Designing a minibinder against a putative pre-16S rRNA nuclease

An arginine sits on a helix in the middle of this binding site, with a methionine-bearing loop to one side and a patch of alanines and valine to the other. It belongs to a putative pre-16S rRNA nuclease from Chloroflexota, the target of a 93-residue helical minibinder. All structures and outcomes here came from computer prediction, and none was confirmed by experiment.

The target sequence: MSGVGRRLGIDLGDRRIGLAVAVDDAPPRGLPTMMRAERASADAARLSVICGEQRIERLVIGLPLHSDGRASAQGEKTLSWADEVARHLRLPVMFIDERYSSERAKERVGRQGGGAGGGEPGPRRRAAYRASIDQAAAELILEDEADPSLHVDPGLIRAAGEA

The starting binder: MAERIIEYAERFLEIFEGEDEESAKKVQEALEKAEDGEAMEEFIRLALREISKLYDVRAEAEEDEEVDTEELRKKLEFLAEKLLLALEYLRSQ

Co-folded model of the target and the binder:
Amino acid sequence: MSGVGRRLGIDLGDRRIGLAVAVDDAPPRGLPTMMRAERASADAARLSVICGEQRIERLVIGLPLHSDGRASAQGEKTLSWADEVARHLRLPVMFIDERYSSERAKERVGRQGGGAGGGEPGPRRRAAYRASIDQAAAELILEDEADPSLHVDPGLIRAAGEA
Amino acid sequence: MAERIIEYAERFLEIFEGEDEESAKKVQEALEKAEDGEAMEEFIRLALREISKLYDVRAEAEEDEEVDTEELRKKLEFLAEKLLLALEYLRSQ
């Protein structure tokens, strides 16, 4: 049942991993963004620390899909990554439909992060903004877990792709 | 496995004494206190936390395209993976 237990929300990008945690029905809370390793097992090692400290009981991972519901190229990478990470962590995984979700994350950050004064932001300010978007995306994934229509069964996605 | 964990700790120190001496000292002190499985597990978690911090610092530096960190990246990933396997072993005992 969504809203029960301790969950780690994951927004997997090519370079960064957005993270959030939720406990029971409390609102999700963002965690510091991780820089992605070259190998999923190295990501798993770093996530094992977070999962132990937060006493995580399941992973909730956003899954990018094409509009027709088939896995996108990024979705296939996410499924492969998740299989390896979950194996190491020995945690169950819930996949959340992430179609068109990036705009919602940007809107959340824009409304909450009012403008700082002056000039164009430097590289560190732009990096902080991107990290805020990644955190917001992970929080949205945990919020979307409450909607069963957004739950994705990876077995059905893989079977459709093999036809 | 204890001998392998000590070997990994030595690899950690070789990396971190050149990159972050405070982290190296903290992890070395934890290793010296690691007398049983629970203490060894805590050492591994501390080491993984420090590895994760350095990994992110390294990646941010490389994005500026001013520093090539490929060898450091490989060492950190290898060490993280081996420490994860050691942790899994200790938990299965």

The binder met the target with its third and fourth helices. The third lay across that arginine, the target's Arg46, and reached its Met35 and Val49. The fourth ran from the target's Glu38 and Arg39 to its His88. A script chose the edits, making each variant from the best design so far.

The first variant put glutamate in place of the binder's Ser52 and tyrosine in place of Glu81. The serine had hydrogen-bonded to the target's Arg46, while Glu81 had paired with its Arg39 and hydrogen-bonded to its Ser41. Predicted binding deteriorated sharply. No reliable bound arrangement emerged, so there were no new contacts to read, and either edit could have been responsible.

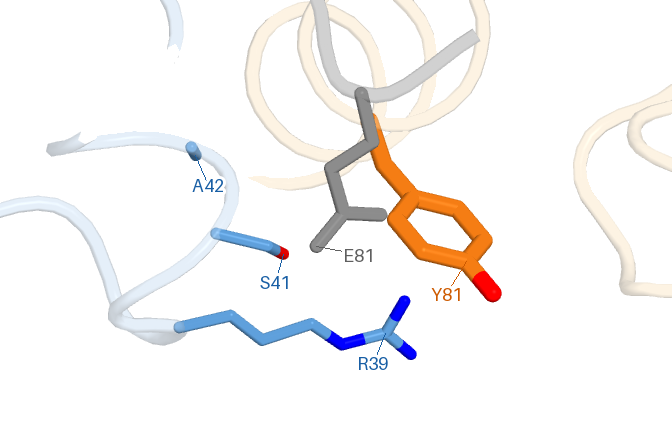
Tyrosine in place of Glu81 near the target's Arg39, Ser41 and Ala42, with the old side chain gray, the new one orange and the target's residues blue. In every panel, a dashed line is a polar contact in that particular model; only those that persist from model to model count as bonds in the text.

Next came threonine in place of Phe78, a fourth-helix residue with no lasting hold on the target. Modelled engagement strengthened, and this became the best design so far. Thr78 only grazed the target's Arg39, while the binder's Arg73 gained a salt bridge to the target's Glu38. A small polar side chain may suit the edge of this charged loop better than a bulky aromatic ring.

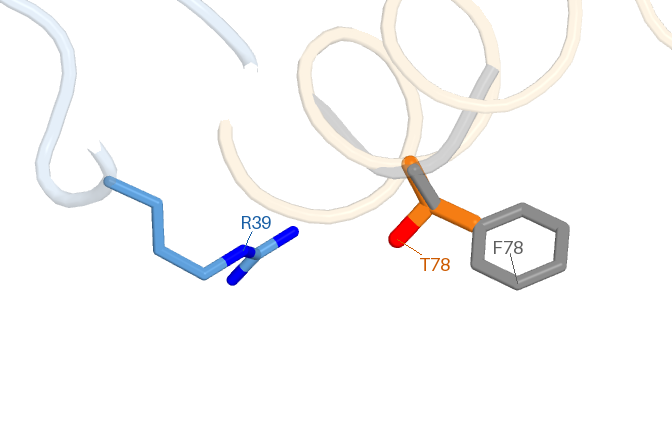
Threonine in place of Phe78, beside the target's Arg39.

With Thr78 retained, glutamate went in place of the binder's Arg49 and aspartate in place of Glu77. Arg49 had touched the target's Val49 and paired with its Glu53. Glu77 had rested against the target's Ala37, Glu38 and Ala42, hydrogen-bonding to the Glu38 backbone. As I read the prediction, this was a large loss for binding. Glu49 now faced the like charge of Glu53, and Asp77 kept the backbone bond but sat close to the acidic side chain of Glu38. Repulsion at either spot could explain the result.

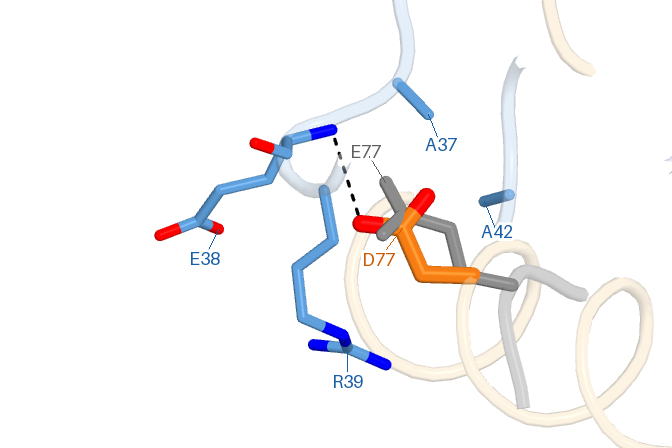
Aspartate in place of Glu77, with the target's Ala37, Glu38, Arg39 and Ala42.

Phenylalanine in place of Ser52 and leucine in place of Glu81 changed the binder's partners for the target's Arg46 and for its Arg39 and Ser41. The takeaway was that predicted binding worsened. Phe52 lay against the target's Ala45 and Arg46, and Leu81 against its Ser41, but the binder's Tyr55 lost touch with the target's Met35 and Arg46. Neither new side chain could supply the old hydrogen bonds or salt bridge, which probably mattered.

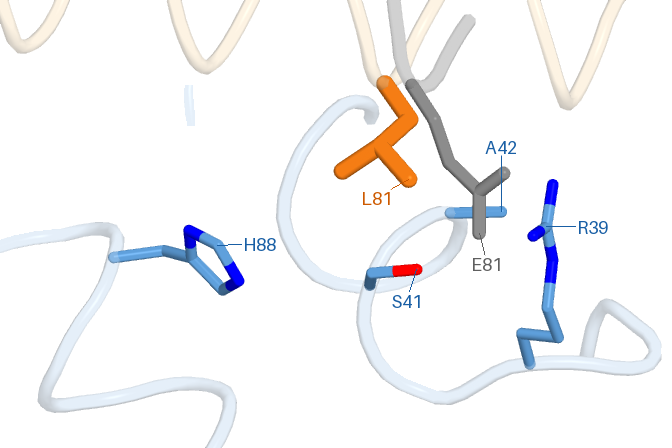
Leucine in place of Glu81, with the target's Arg39, Ser41, Ala42 and His88.

Aspartate then went in place of Ser52 alone, changing the residue that hydrogen-bonded to the target's Arg46. The edit was predicted to reduce affinity greatly. Asp52 did form a salt bridge with Arg46, though the binder's Arg73 lost its own with the target's Glu38. The binder's Asp56, one helical turn away, already paired with Arg46, so a second acid may have crowded like charges together while being costly to strip of water.

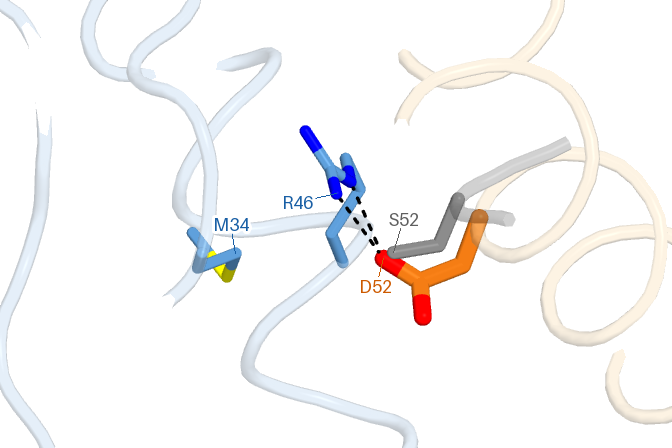
Aspartate in place of Ser52, near the target's Met34 and Arg46.

Another variant combined isoleucine in place of Leu48, which had leaned on the target's Val49, with aspartate in place of Ser52, the partner of its Arg46. Relative to the best design so far, computed binding fell steeply. Ile48 kept the valine contact, but Asp52 hardly reached Arg46, and the binder's Asp56 lost its salt bridge there. Since the aspartate had done comparable harm alone, this said little about the isoleucine.

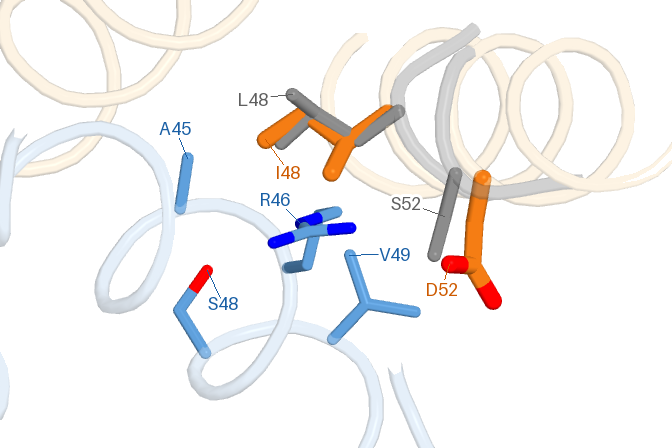
Isoleucine in place of Leu48 and aspartate in place of Ser52, with the target's Ala45, Arg46, Ser48 and Val49.

Proline in place of the binder's Glu17 came with asparagine in place of its Glu88. Glu17, on the first helix, had no regular target contact, and Glu88 had hydrogen-bonded to the target's His88. Modelled engagement waned. Asn88 bonded to the backbone of that histidine and used its own backbone to reach the target's Arg90, while the binder's Tyr55 came off the target's Met35. Pro17 stayed clear of the target, but proline tends to disrupt helices and may have unsettled the binder.

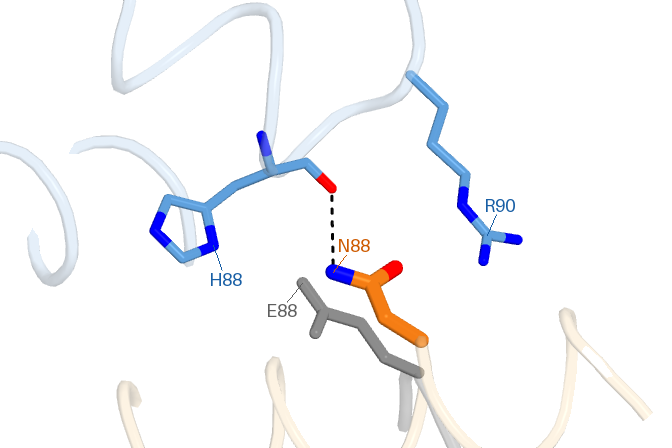
Asparagine in place of Glu88, beside the target's His88 and Arg90.

Alanine in place of Leu48 and lysine in place of Ala59 altered the binder's contacts with the target's Val49 and Met35, respectively. The way I see it, the prediction showed a heavy loss for binding. The model found no trustworthy placement for this variant. Trimming one hydrophobic contact and putting a long charged chain at another could each have hurt.

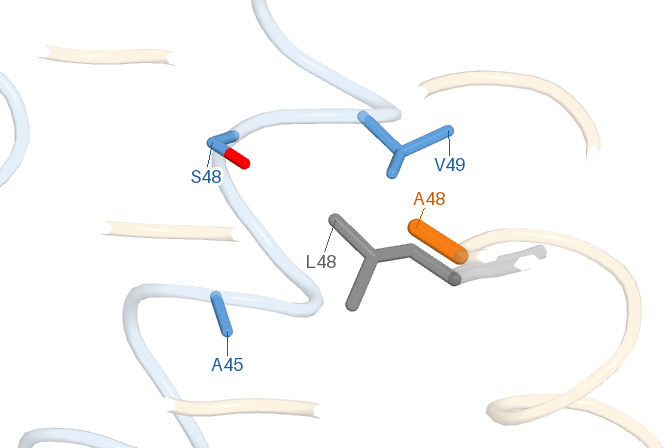
Alanine in place of Leu48, with the target's Ala45, Ser48 and Val49.

Isoleucine in place of Leu48 was then paired with asparagine in place of Glu88, changing the binder residues that had touched the target's Val49 and His88. Here the upshot was improved predicted binding, making this the best design so far. Ile48 covered the target's Ala45 as well as Val49, and Asn88 hydrogen-bonded to the His88 backbone. The binder's Glu60 reached the target's Met35, its Glu63 paired with the target's Arg16, and its Glu77 bonded to the target's Arg39 backbone, although Arg73 lost its salt bridge. The binder may have settled into a closer overall fit. Neither edit was tested alone, so they shared the credit, and both were carried forward with Thr78.

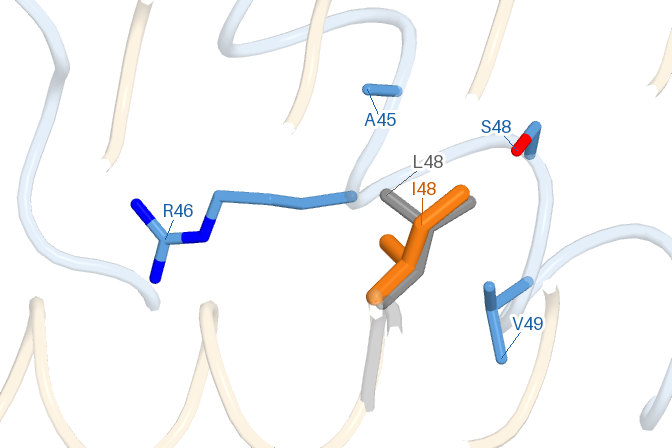
Isoleucine in place of Leu48, with the target's Ala45, Arg46, Ser48 and Val49.

The following variant had tyrosine in place of Asp56 and valine in place of Leu84. Asp56 had linked the target's Met35 backbone to its Arg46, and Leu84 had nestled against its Ala44, Ala45 and His88. The expected affinity dropped dramatically. No credible complex was obtained. The tyrosine may have been too bulky for that polar junction, or the valine too short to cover the alanines.

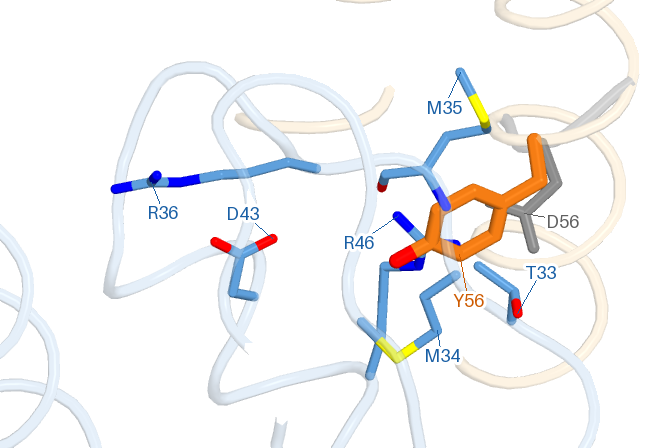
Tyrosine in place of Asp56, laid onto the earlier design's pose, with the target's Thr33, Met34, Met35, Arg36, Asp43 and Arg46.

Near the binder's C-terminus, aspartate went in place of Ser92, which had just brushed the target's Arg90. Computed binding stayed about the same, and the edit was not kept. Asp92 formed a salt bridge with Arg90, while the binder's Glu60 lost contact with the target's Met35. An ion pair at the rim, probably exposed to water, may be worth little.

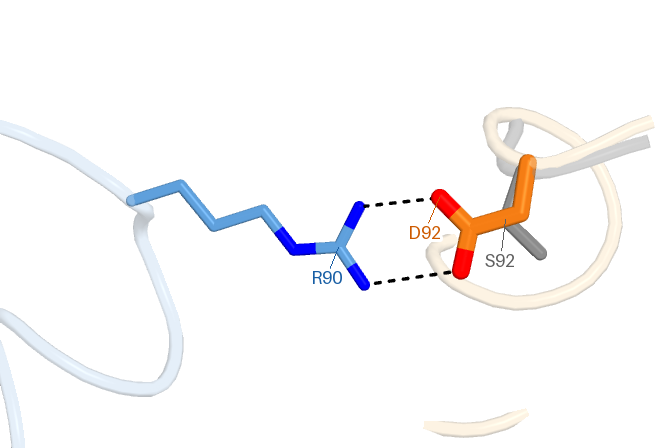
Aspartate in place of Ser92, beside the target's Arg90.

Aspartate in place of Ser52, the hydrogen-bond partner of the target's Arg46, was also tried alone in the design carrying Ile48 and Asn88. Predicted engagement weakened severely. Asp52 both lay against Arg46 and formed a salt bridge with it, and nothing was lost elsewhere. The contacts did not explain the drop, though crowding of acids remained a possibility.

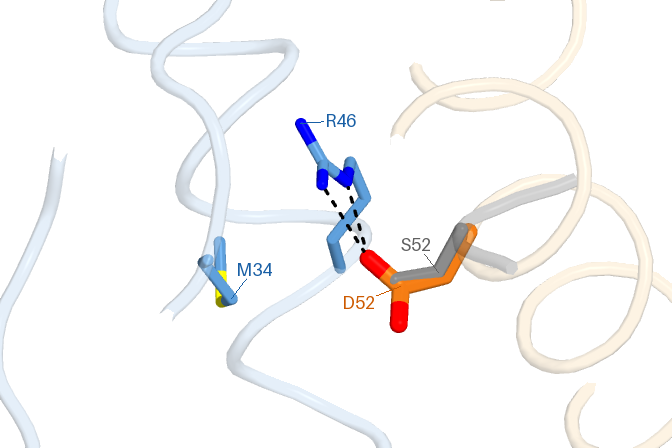
Aspartate in place of Ser52, with the target's Met34 and Arg46.

Aspartate next went in place of both Ser52, at the target's Arg46, and Lys74, which had skimmed its Arg39. I read this as a major predicted loss for binding. Asp52 paired with Arg46 and the Asp74 backbone hydrogen-bonded to Arg39, but the binder's Asp56 and Ala59 both let go of the target's Met35. Asp52 alone could have accounted for the outcome, leaving the effect of Asp74 unknown.

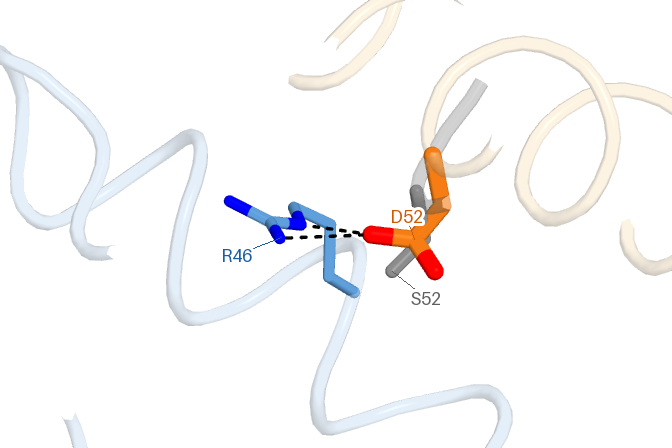
Aspartate in place of Ser52, beside the target's Arg46.

On the binder's first helix, arginine went in place of Glu14, which had no consistent contact with the target. The result was much poorer modelled binding. Arg14 made no contact either, yet the binder's Glu60 left the target's Met35 and its Glu63 left the target's Arg16. The cause was unclear, though reversing a charge might disturb the binder's own helices or make it less attractive to an arginine-rich surface.

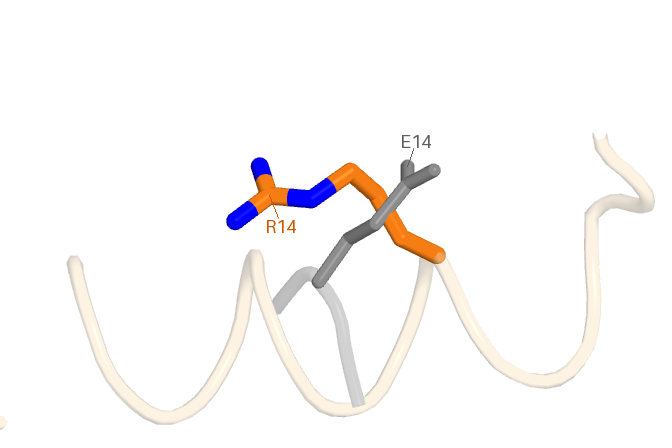
Arginine in place of Glu14, with no target residue close enough to be drawn.

Lysine in place of Ala24 and leucine in place of Ala61 changed the binder's second and third helices, where neither alanine had steadily touched the target. The pair was predicted to lower affinity substantially. Both new residues stayed off the target. The binder's Asp64 gained a salt bridge with the target's Arg124, but its Glu60 and Glu63 lost their holds on the target's Met35 and Arg16. Larger side chains may have shifted the helices, although the contacts offered no direct explanation.

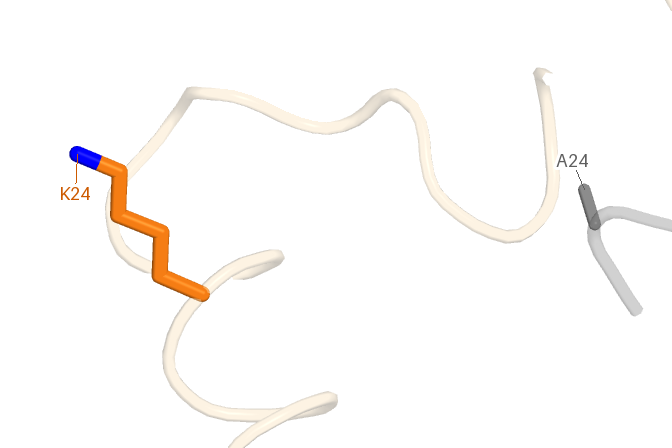
Lysine in place of Ala24, with the old binder laid onto the new pose and no target residue close enough to be drawn.

Isoleucine in place of the binder's Arg4, which lay off the interface, was combined with aspartate in place of Ser52, the neighbor of the target's Arg46. Against the best design so far, predicted binding deteriorated greatly. Ile4 remained out of contact, Asp52 paired with Arg46, and the binder's Asn88 lost its bond to the target's His88 backbone. The aspartate was again the likelier cause.

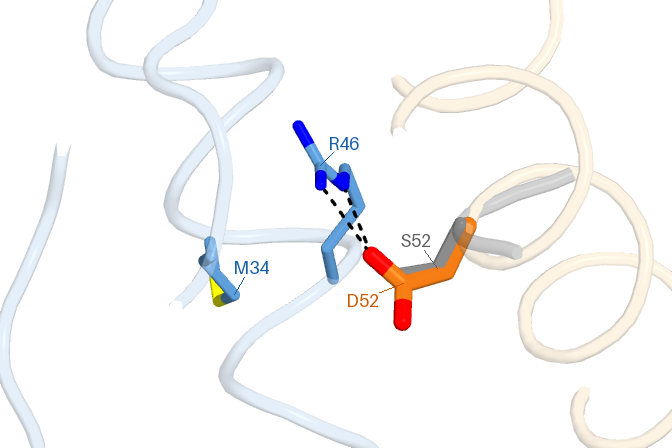
Aspartate in place of Ser52, near the target's Met34 and Arg46.

Glutamate in place of Asp56 lengthened the binder residue that bridged the target's Met35 backbone and Arg46. Modelled engagement declined. Glu56 preserved both links and also touched the target's Met34, but the binder's Glu60 and Glu63 slipped away from the target's Met35 and Arg16. The extra methylene may have nudged that end of the third helix outward.

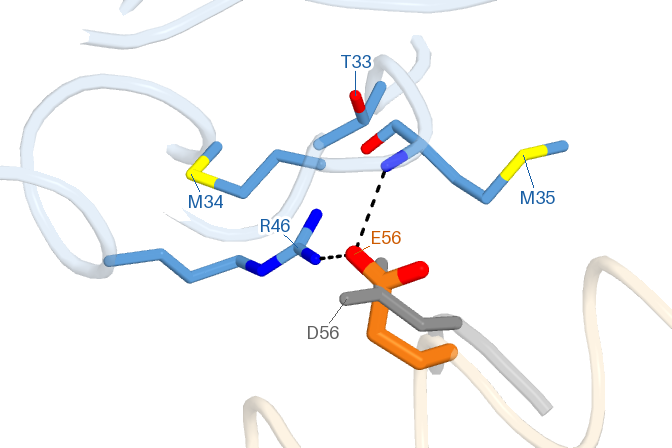
Glutamate in place of Asp56, with the target's Thr33, Met34, Met35 and Arg46.

Asparagine in place of Asp56 removed the charge from that same link between the target's Met35 and Arg46. To my eye, this was a non-event for predicted binding, and the aspartate stayed. Asn56 hydrogen-bonded to Arg46 and to the backbone of the target's Thr33 and Met35, and it touched Met34. Together with the glutamate result, this suggested that length and hydrogen bonding mattered more here than charge.

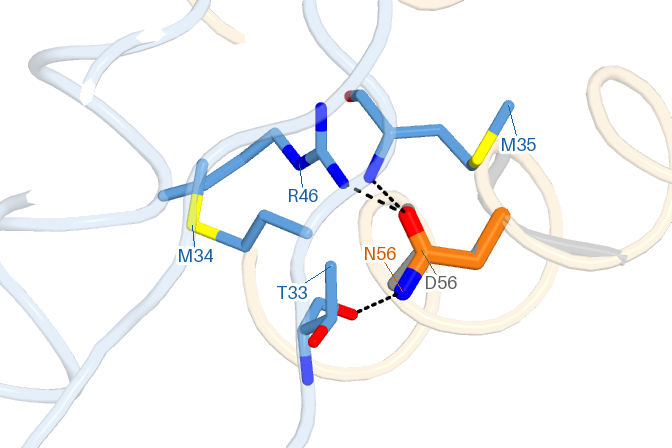
Asparagine in place of Asp56, with the target's Thr33, Met34, Met35 and Arg46.

The best design overall carried Ile48, Thr78 and Asn88. It was predicted to bind far better than the starting design, with a confidently modelled interface.

Its sequence: MAERIIEYAERFLEIFEGEDEESAKKVQEALEKAEDGEAMEEFIRLAIREISKLYDVRAEAEEDEEVDTEELRKKLETLAEKLLLALNYLRSQ

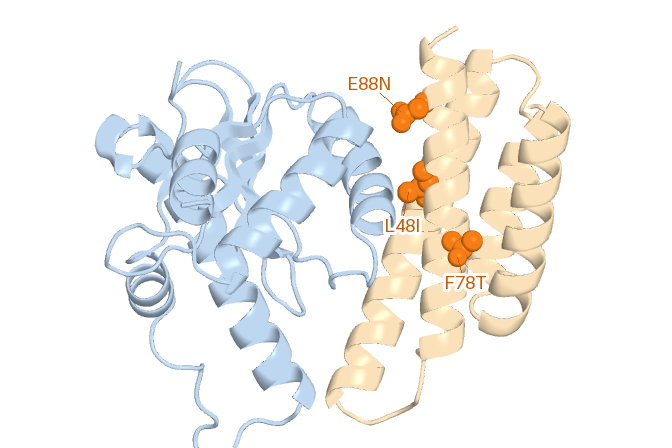
The whole final complex, with the target pale blue, the binder pale orange and the side chains that differ from the start as orange spheres.

For this target, the predictions favored small polar side chains facing its Arg46: serine at binder position 52, and aspartate or asparagine at 56, where the side chain also reached the target's Met35 backbone. Hydrophobic residues flanked this center. The binder's Ile48 and Leu84 covered the target's Val49, Ala44 and Ala45, while Tyr55 and Ala59 lay on its Met35.

Toward the edges, the favored design matched the binder's Arg49 to the target's Glu53, and its Glu63 and Asp64 to the cluster of target Arg15, Arg16 and Arg130. The binder's Glu77, Thr78 and Glu81 gathered around the target's Arg39, and Asn88 held the target's His88 backbone. Many of these positions were never varied alone, so their individual worth remained uncertain.

The predictions most consistently disfavored an acid at binder position 52, even when it formed a salt bridge. They also argued against a longer side chain at 56 and against placing acidic groups right beside those of the target's Glu38 and Glu53. Edits away from the interface called for caution too, since some lowered predicted binding without touching the target.